A minibinder against an HscB homolog from Sinobacterium

The starting design was a 64-residue minibinder that laid two helices against a helical face of its target, a Sinobacterium homolog of the co-chaperone HscB. All structures and binding effects described here came from calculation, not experiment.

Target sequence: MGVLGLEKSFFELFDFDAEYAVDYVELDRRYRLLQQEFHPDRFAAEGDREQRVALQMSAFINEAYDTLKSPLKRAQYLLKLAGKDASGENTTNHDGEFLMQQIMLREQLEEVSEAPDAEVAIEELRESVEQNYEQMIEGFSTAYSKGDYTRATLLVARMQFLFKLLIEVERVEERLLDY

Starting binder: SSSVLDVFENMLPEAMEYLMKAIDELDKSEDEGDDEEVIEEIKKMIRLGIKLVDPIIDLIEDNL

Co-folded model of the target and the binder:
């Protein structure tokens, strides 16, 4: 979202190239500098319009930071920036192997409470799902850099699906550890 | 429509096929009088099918 007609991407706001790889230390540093510039104290003596613009800029900076800091949100944002080049791609491919893997993981999750050491079993399952998620991140970075938006789109969908599973794993883990 | 949305819309029929096959297997197993252990395994397949379909529907909604 541009403020007062500005059309900067989130990457441009922080002086980054539009690439999946982001230096988090630099992102944090540039975020803090921008928030300093638009701190409410700098606009306390200004009129209502100037204060509203400052608040809008601060919110925009926060949204951009939150997006670029998150591996999933950053991937989704990059696909959005690719726009026409990414839309309308052929998506007739089956993902049956991924779905079969998901069935097996959900079966393991359902059976965790019956394992001899349920706390170890749930921790190992969580780590396995996290490794799967990290592999999808690496795959997205490679596919996007090559302009393979069909595969990049598939990987973002898989990342979203695995994130739902991670939430379910966390719920089960919390129940087991809370006793 | 979103390309990510298309991926989930293509996943849904595959997940539904898994669930419908499990329901068909239950009908056959009950008609044939299979052991309770076999019937319970098929019921587990139905539960897993539902757990596969639910997040796909959520993700379709999330991606409009």
């Amino acid at each position: 979202m541009g403020v007062l007609g500005l059309e900067k991407s989130f990457f441009e706001l922080f002086d980054f190239d539009a690439e999946y790889a982001v230096d988090y230390v630099e992102l944090d540093r540039r975020y803090r500098l921008l928030q300093q510039e638009f701190h409410p104290d700098r606009f306390a003596a200004e009129g209502d319009r100037e204060q509203r613009v400052a608040l809008q800029m601060s919110a925009f900076i926060n949204e951009a930071y939150d997006t670029l800091k998150s591996p999933l949100k950053r991937a989704q944002y990059l696909l959005k920036l690719a726009g026409k080049d990414a839309s309308g791609e052929n998506t007739t491919n089956h993902d049956g192997e991924f779905l079969m893997q998901q069935i097996m993981l959900r079966e393991q999750l359902e059976e965790v409470s019956e394992a001899p050491d349920a706390e170890v079993a749930i921790e190992e399952l969580r780590e396995s799902v996290e490794q799967n998620y990290e592999q999808m991140i690496e795959g997205f970075s490679t596919a996007y850099s090559k302009g393979d938006y069909t595969r990049a789109t598939l990987l973002v969908a898989r990342m979203q699906f695995l994130f739902k599973l991670l939430i379910e794993v966390e719920r089960v883990e919390e129940r087991l550890l809370d006793y | 429509s979103s390309s990510v949305l298309d991926v989930f819309e293509n996943m849904l029929p595959e997940a539904m096929e898994y669930l419908m096959k499990a329901i068909d297997e239950l009908d056959k197993s009950e008609d044939e009088g299979d052991d309770e252990e076999v019937i319970e395994e098929i019921k587990k397949m139905i539960r897993l099918g539902i757990k596969l379909v639910d997040p796909i529907i959520d993700l379709i909604e999330d991606n409009l």

The binder's first helix ran across the target's Ala157, Leu99 and Ile103. Its second covered the target's Phe161 and set basic side chains against an acidic patch of Glu107, Glu110 and Glu111. Each variant was built on the best design so far, called the parent.

1. In this binder, Glu14Gln, Lys51Gly and Leu52Val greatly reduced predicted binding. No reliable pose emerged. Glycine removed a salt bridge to the target's Glu110 and may have loosened the helix, while valine shortened a side chain lying on the target's Leu99, Ile103 and Phe161.

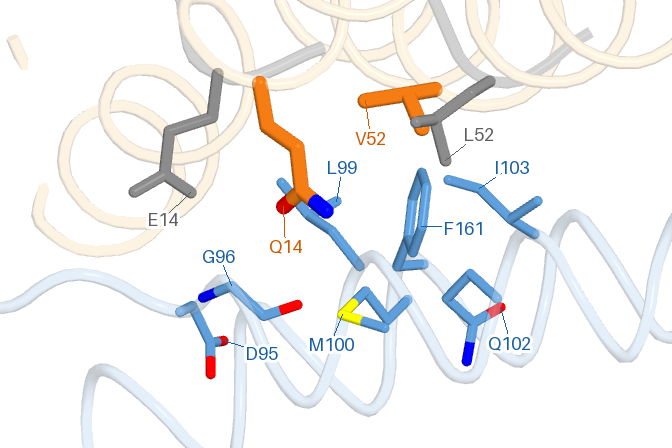
Leu52Val and Glu14Gln in the parent's pose near the target's Leu99, Ile103 and Phe161, with old side chains gray, new ones orange and target residues blue. Here and below, any dashes link polar atoms that lie close in one sampled model; only those that persist from model to model count as bonds in the text.

2. With Tyr18Leu, Glu40Lys and Leu52Val, predicted binding was enhanced, and this became the parent. Leu18 moved from the target's Ile103 to Leu99 and Met100, a greasy surface suited to leucine. Val52 settled on the target's Gln102 and Ile103, and the binder's Met45 also reached Ile103. Lys40 made no lasting contact. Valine alone therefore seemed unlikely to explain the first result.

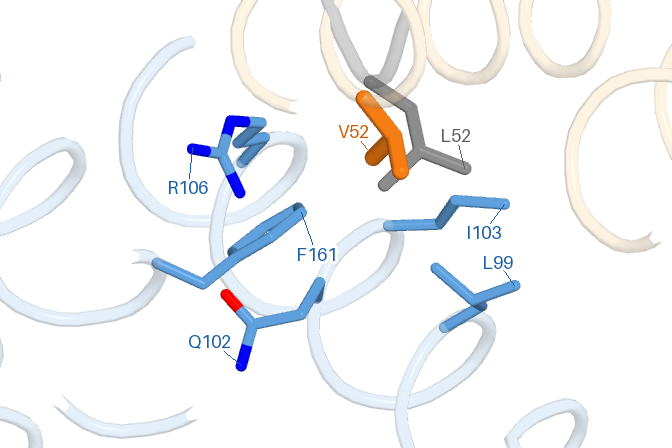
Leu52Val beside the target's Leu99, Gln102, Ile103 and Phe161.

3. As for Ser2Tyr, Glu41Phe and Pro55Thr, the binder ended up binding better in the model, and all were kept. Tyr2 gained contact with the target's Thr150 and Thr153, though the binder's Ser3 and Leu18 lost packing. Phe41 found no stable partner but removed an acid near the target's Glu107, plausibly easing repulsion. Thr55 lay on the target's Phe161 and Lys164, as proline had.

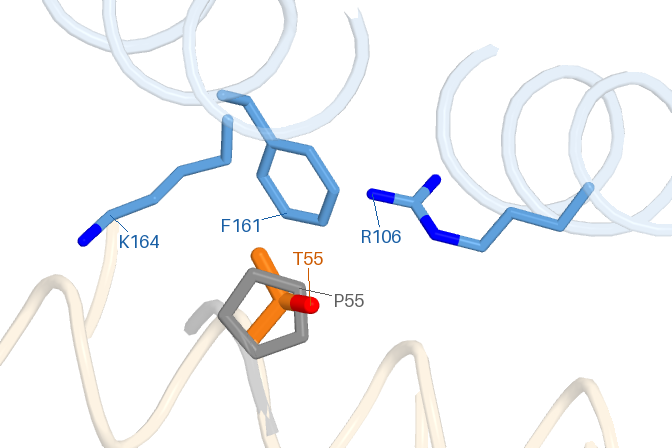
Pro55Thr beside the target's Phe161 and Lys164.

4. The Phe8Pro, Lys44Glu, Leu59Ile variant was expected to bind far more weakly than the parent. It could not be placed with confidence. Proline probably disturbed the first helix where phenylalanine had covered the target's Ala157 and Gln160, and Glu44 would have faced the lysine's former acidic partners, Glu107 and Glu111.

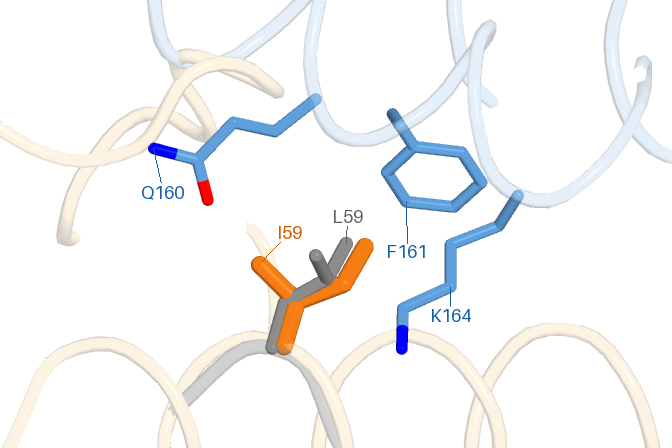
Leu59Ile in the parent's pose near the target's Gln160, Phe161 and Lys164.

5. Leu18Tyr, Val52Thr and Leu59Tyr sharply reduced predicted binding. The pose was uncertain. Threonine brought a hydroxyl to the target's Gln102 and Ile103, and tyrosine may have been too bulky where Leu59 had fitted against the target's Gln160, Phe161 and Lys164.

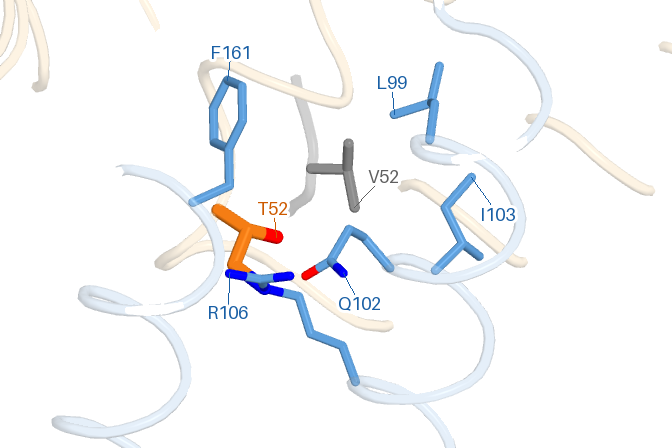
Val52Thr near the target's Gln102 and Ile103.

6. With Tyr2Phe, Lys44Glu, Leu48Ile and Leu59Asn, modelled binding was greatly diminished. No dependable pose remained. The charge reversal at binder position 44 was again a suspect, but asparagine also replaced a hydrophobic contact on the target's Phe161, so the causes could not be separated.

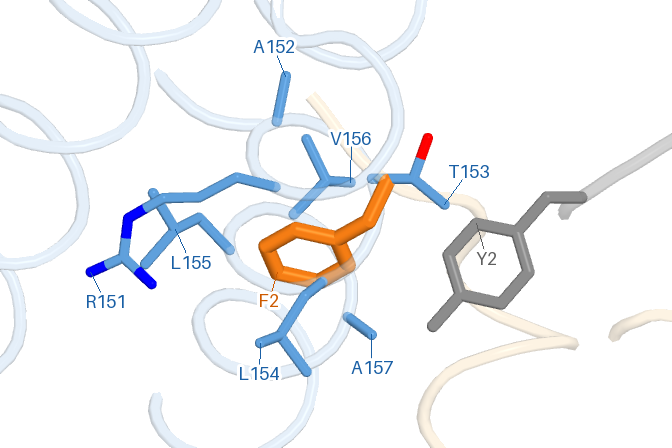
Tyr2Phe in the parent's pose near the target's Thr153 and Leu154.

7. As for Ser1Lys, Arg47Lys and Ile56Met, the binder was predicted to bind much worse. Its placement was unresolved. Ser1 had had no regular partner, lysine retained the charge that paired with the target's Glu110, and methionine remained hydrophobic where isoleucine had met Phe161. The contacts offered no clear explanation.

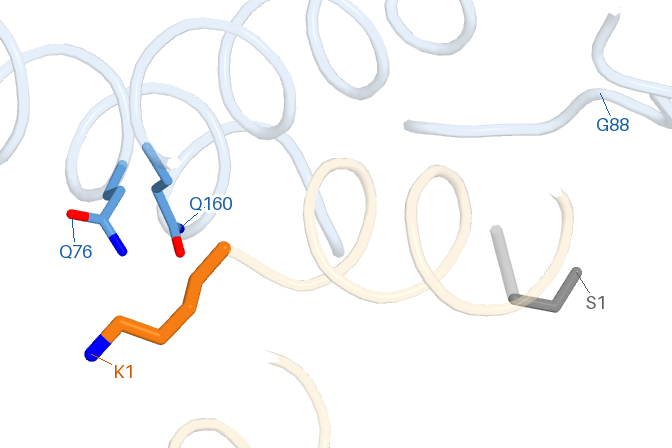
Ser1Lys in the parent's pose, with the target's Gln76, Gly88 and Gln160.

8. The Lys21Met, Lys44Arg, Gly49Ala, Lys51Glu variant showed stronger predicted binding and became the parent. Arg44 kept the salt bridge to the target's Glu107 but not Glu111. Met21 stayed off the interface, and Ala49, which only grazed the target's Ile103, may have steadied the helix. Leu18 regained the target's Leu99 and Met100, and Phe41 reached Glu107. These gains apparently outweighed Glu51 trading a salt bridge for like-charge proximity to the target's Glu110.

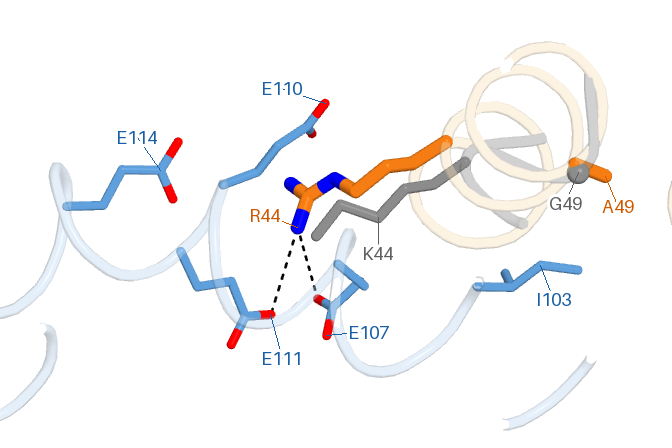
Lys44Arg and Gly49Ala near the target's Ile103, Glu107 and Glu111.

9. Tyr2Leu, Phe41Pro and Leu59Tyr greatly reduced computed binding. Leu2 kept the target's Thr150 but lost Ala86 and Thr153, and Pro41 left Glu107. Tyr59 hydrogen-bonded to the target's Gln160 but gave up Phe161 and Lys164. The binder's Asp62 and Asn63 also lost their polar bonds, suggesting that the larger ring displaced this end of the helix.

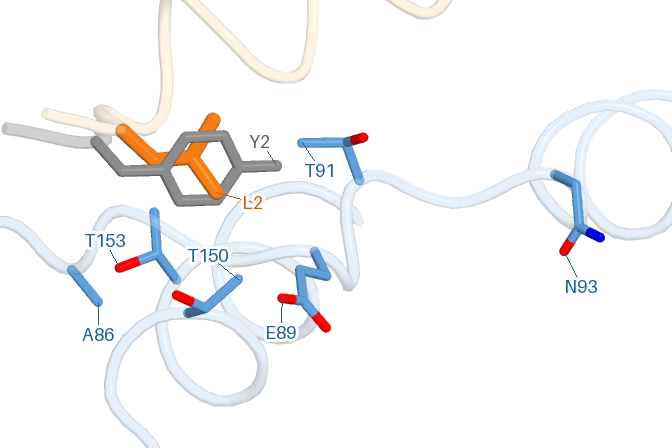
Tyr2Leu beside the target's Ala86, Thr150 and Thr153.

10. With Asp27Lys, Arg47Lys and Ile56Leu, predicted binding was roughly preserved, and the parent was retained. Lys47 still paired with the target's Glu110, Leu56 still lay on Phe161, and Lys27 stayed clear of the target. Conserving charge and hydrophobicity seemed sufficient here, although the binder's Met11 and Val52 lost some packing.

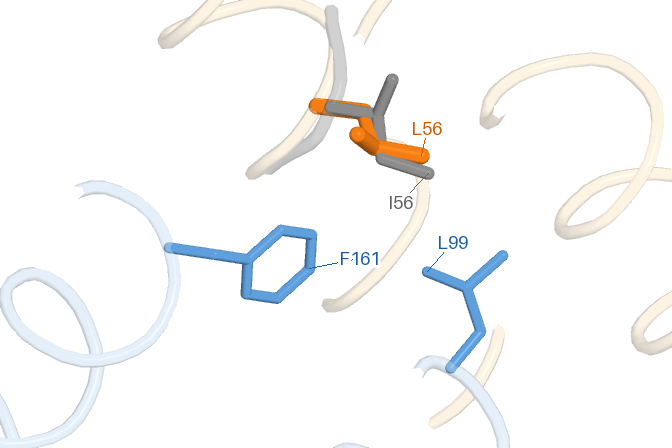
Ile56Leu beside the target's Leu99 and Phe161.

11. As for Ser3Thr, Ala22Leu and Arg47Lys, the binder ended up far worse in predicted binding. No convincing pose was found. Lys47 had just been tolerated, and Ser3 had only brushed the target's Thr153. Ala22 had no lasting target contact, so leucine may instead have crowded the binder's own fold.

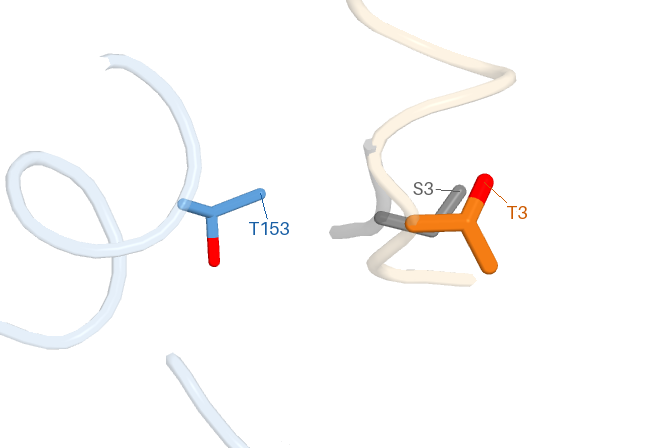
Ser3Thr in the parent's pose near the target's Thr153.

12. The Glu14Ile, Arg47Tyr, Leu48Gly variant was expected to bind much more weakly. Its pose was unreliable. Isoleucine could not make Glu14's hydrogen bond to the backbone of the target's Gly96, tyrosine lacked the charge to pair with Glu110, and glycine removed the side chain covering Arg106 and Glu107.

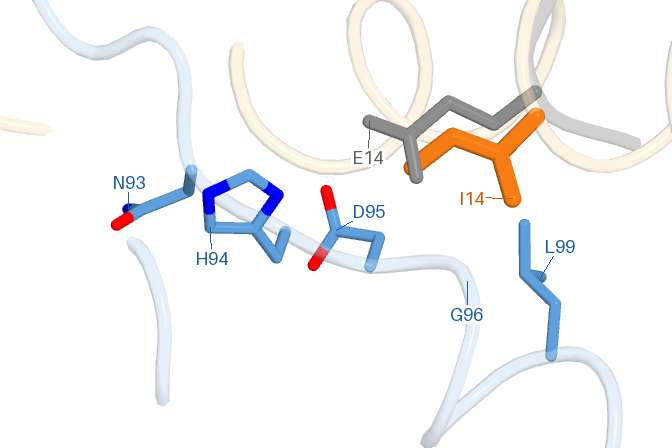
Glu14Ile in the parent's pose near the target's Asp95 and Gly96.

13. Ala15Asp, Arg44Gly and Asp58Glu cut predicted binding severely. The binder had no well-defined placement. Glycine abolished the salt bridge to the target's Glu107, and Asp15 put a charge close to its hydrophobic Leu99; either could have been costly. Asp58 had merely skimmed the target's Lys164.

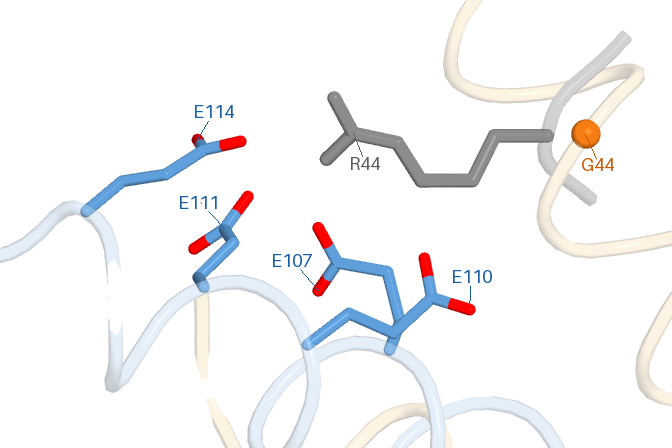
Arg44Gly in the parent's pose near the target's Glu107, Glu110 and Glu111.

14. With Glu14Gln, Leu18Ile and Leu48Pro, computed binding was heavily diminished. The binder shifted, and none of the new residues held a contact. Position 18 left the target's Leu99, Met100 and Ile103, while position 14 lost Gly96. A proline in mid-helix, where Leu48 had covered the target's Arg106 and Glu107, was a likely disruptor.

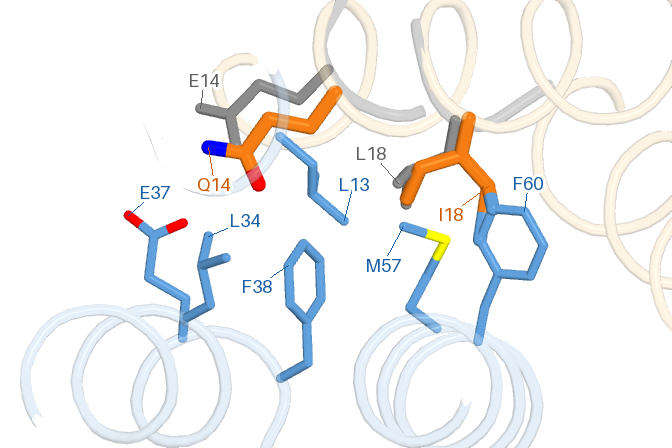
Glu14Gln and Leu18Ile with the parent laid onto the new pose, showing the target's Leu34, Phe38 and Phe60.

15. As for Glu14His, Ala15Gly and Val52Phe, the binder was modelled as binding far worse. No trustworthy pose resulted. Phenylalanine may have overfilled valine's place against the target's Gln102, Ile103 and Arg106. Glycine could have weakened the first helix, just where histidine replaced the hydrogen-bonding glutamate.

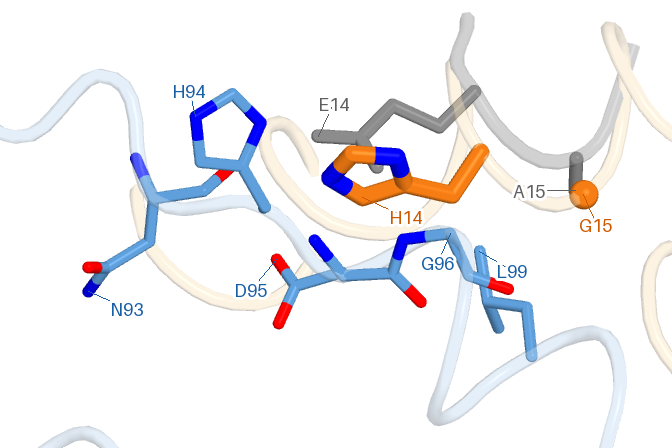
Glu14His and Ala15Gly in the parent's pose near the target's Asp95, Gly96 and Leu99.

16. The Ser1Gly, Phe41Leu, Leu48Arg variant showed weaker predicted binding than the parent. Arg48 kept leucine's contacts, added the target's Ile103 and formed a salt bridge with Glu107. However, Leu41 did not reach Glu107, and the binder's Arg47 lost its bridge to Glu110, so the new ion pair may have come at its neighbor's expense. Gly1 remained peripheral.

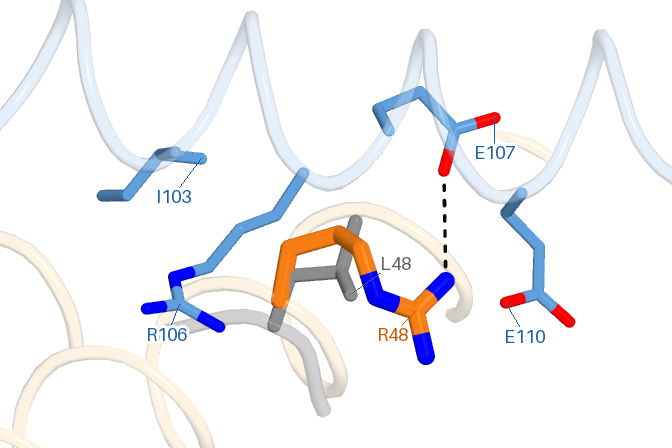
Leu48Arg beside the target's Ile103, Arg106, Glu107 and Glu110.

The best design was variant 8, which carried Ser2Tyr, Tyr18Leu, Lys21Met, Glu40Lys, Glu41Phe, Lys44Arg, Gly49Ala, Lys51Glu, Leu52Val and Pro55Thr. It had a confidently modelled interface and was predicted to bind far better than the start.

Final binder: SYSVLDVFENMLPEAMELLMMAIDELDKSEDEGDDEEVIKFIKRMIRLAIEVVDTIIDLIEDNL

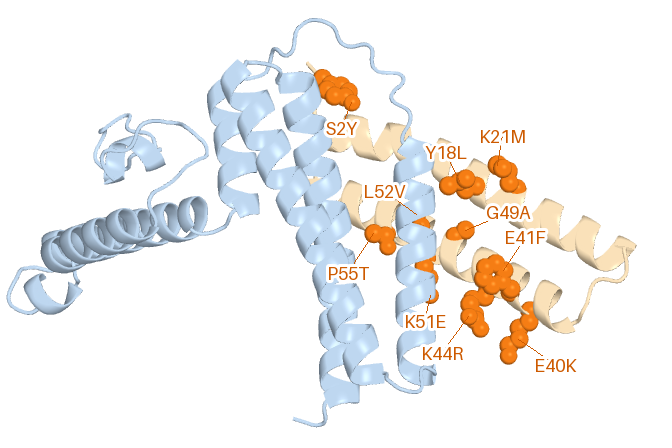
The final complex, with the target pale blue, the binder pale orange and side chains that differ from the start as orange spheres.

Because changes always came in groups, preferences at single positions remained inferences. The predictions favored hydrophobic cover along the target's helices: the binder's Val4, Val7 and Phe8 around Ala157, Met11 and Leu18 on Leu99, Met45 and a compact Val52 on Ile103, and Leu59 with isoleucine or leucine at 56 on Phe161. Leu48 covered the target's Arg106 and Glu107, and aromatic Tyr2 and Phe41 extended the edges.

Around this core, they favored lysine or arginine at binder positions 44 and 47, facing the target's Glu107 and Glu110, whereas position 51 did not need to be basic. The binder's Glu14 bonded to the target's Gly96 backbone, Asp62 to Lys164 and Asn63 to Gln160. The predictions argued against an acid at binder position 44, large rings at 52 or 59, replacing Glu14, and new prolines or glycines within the helices.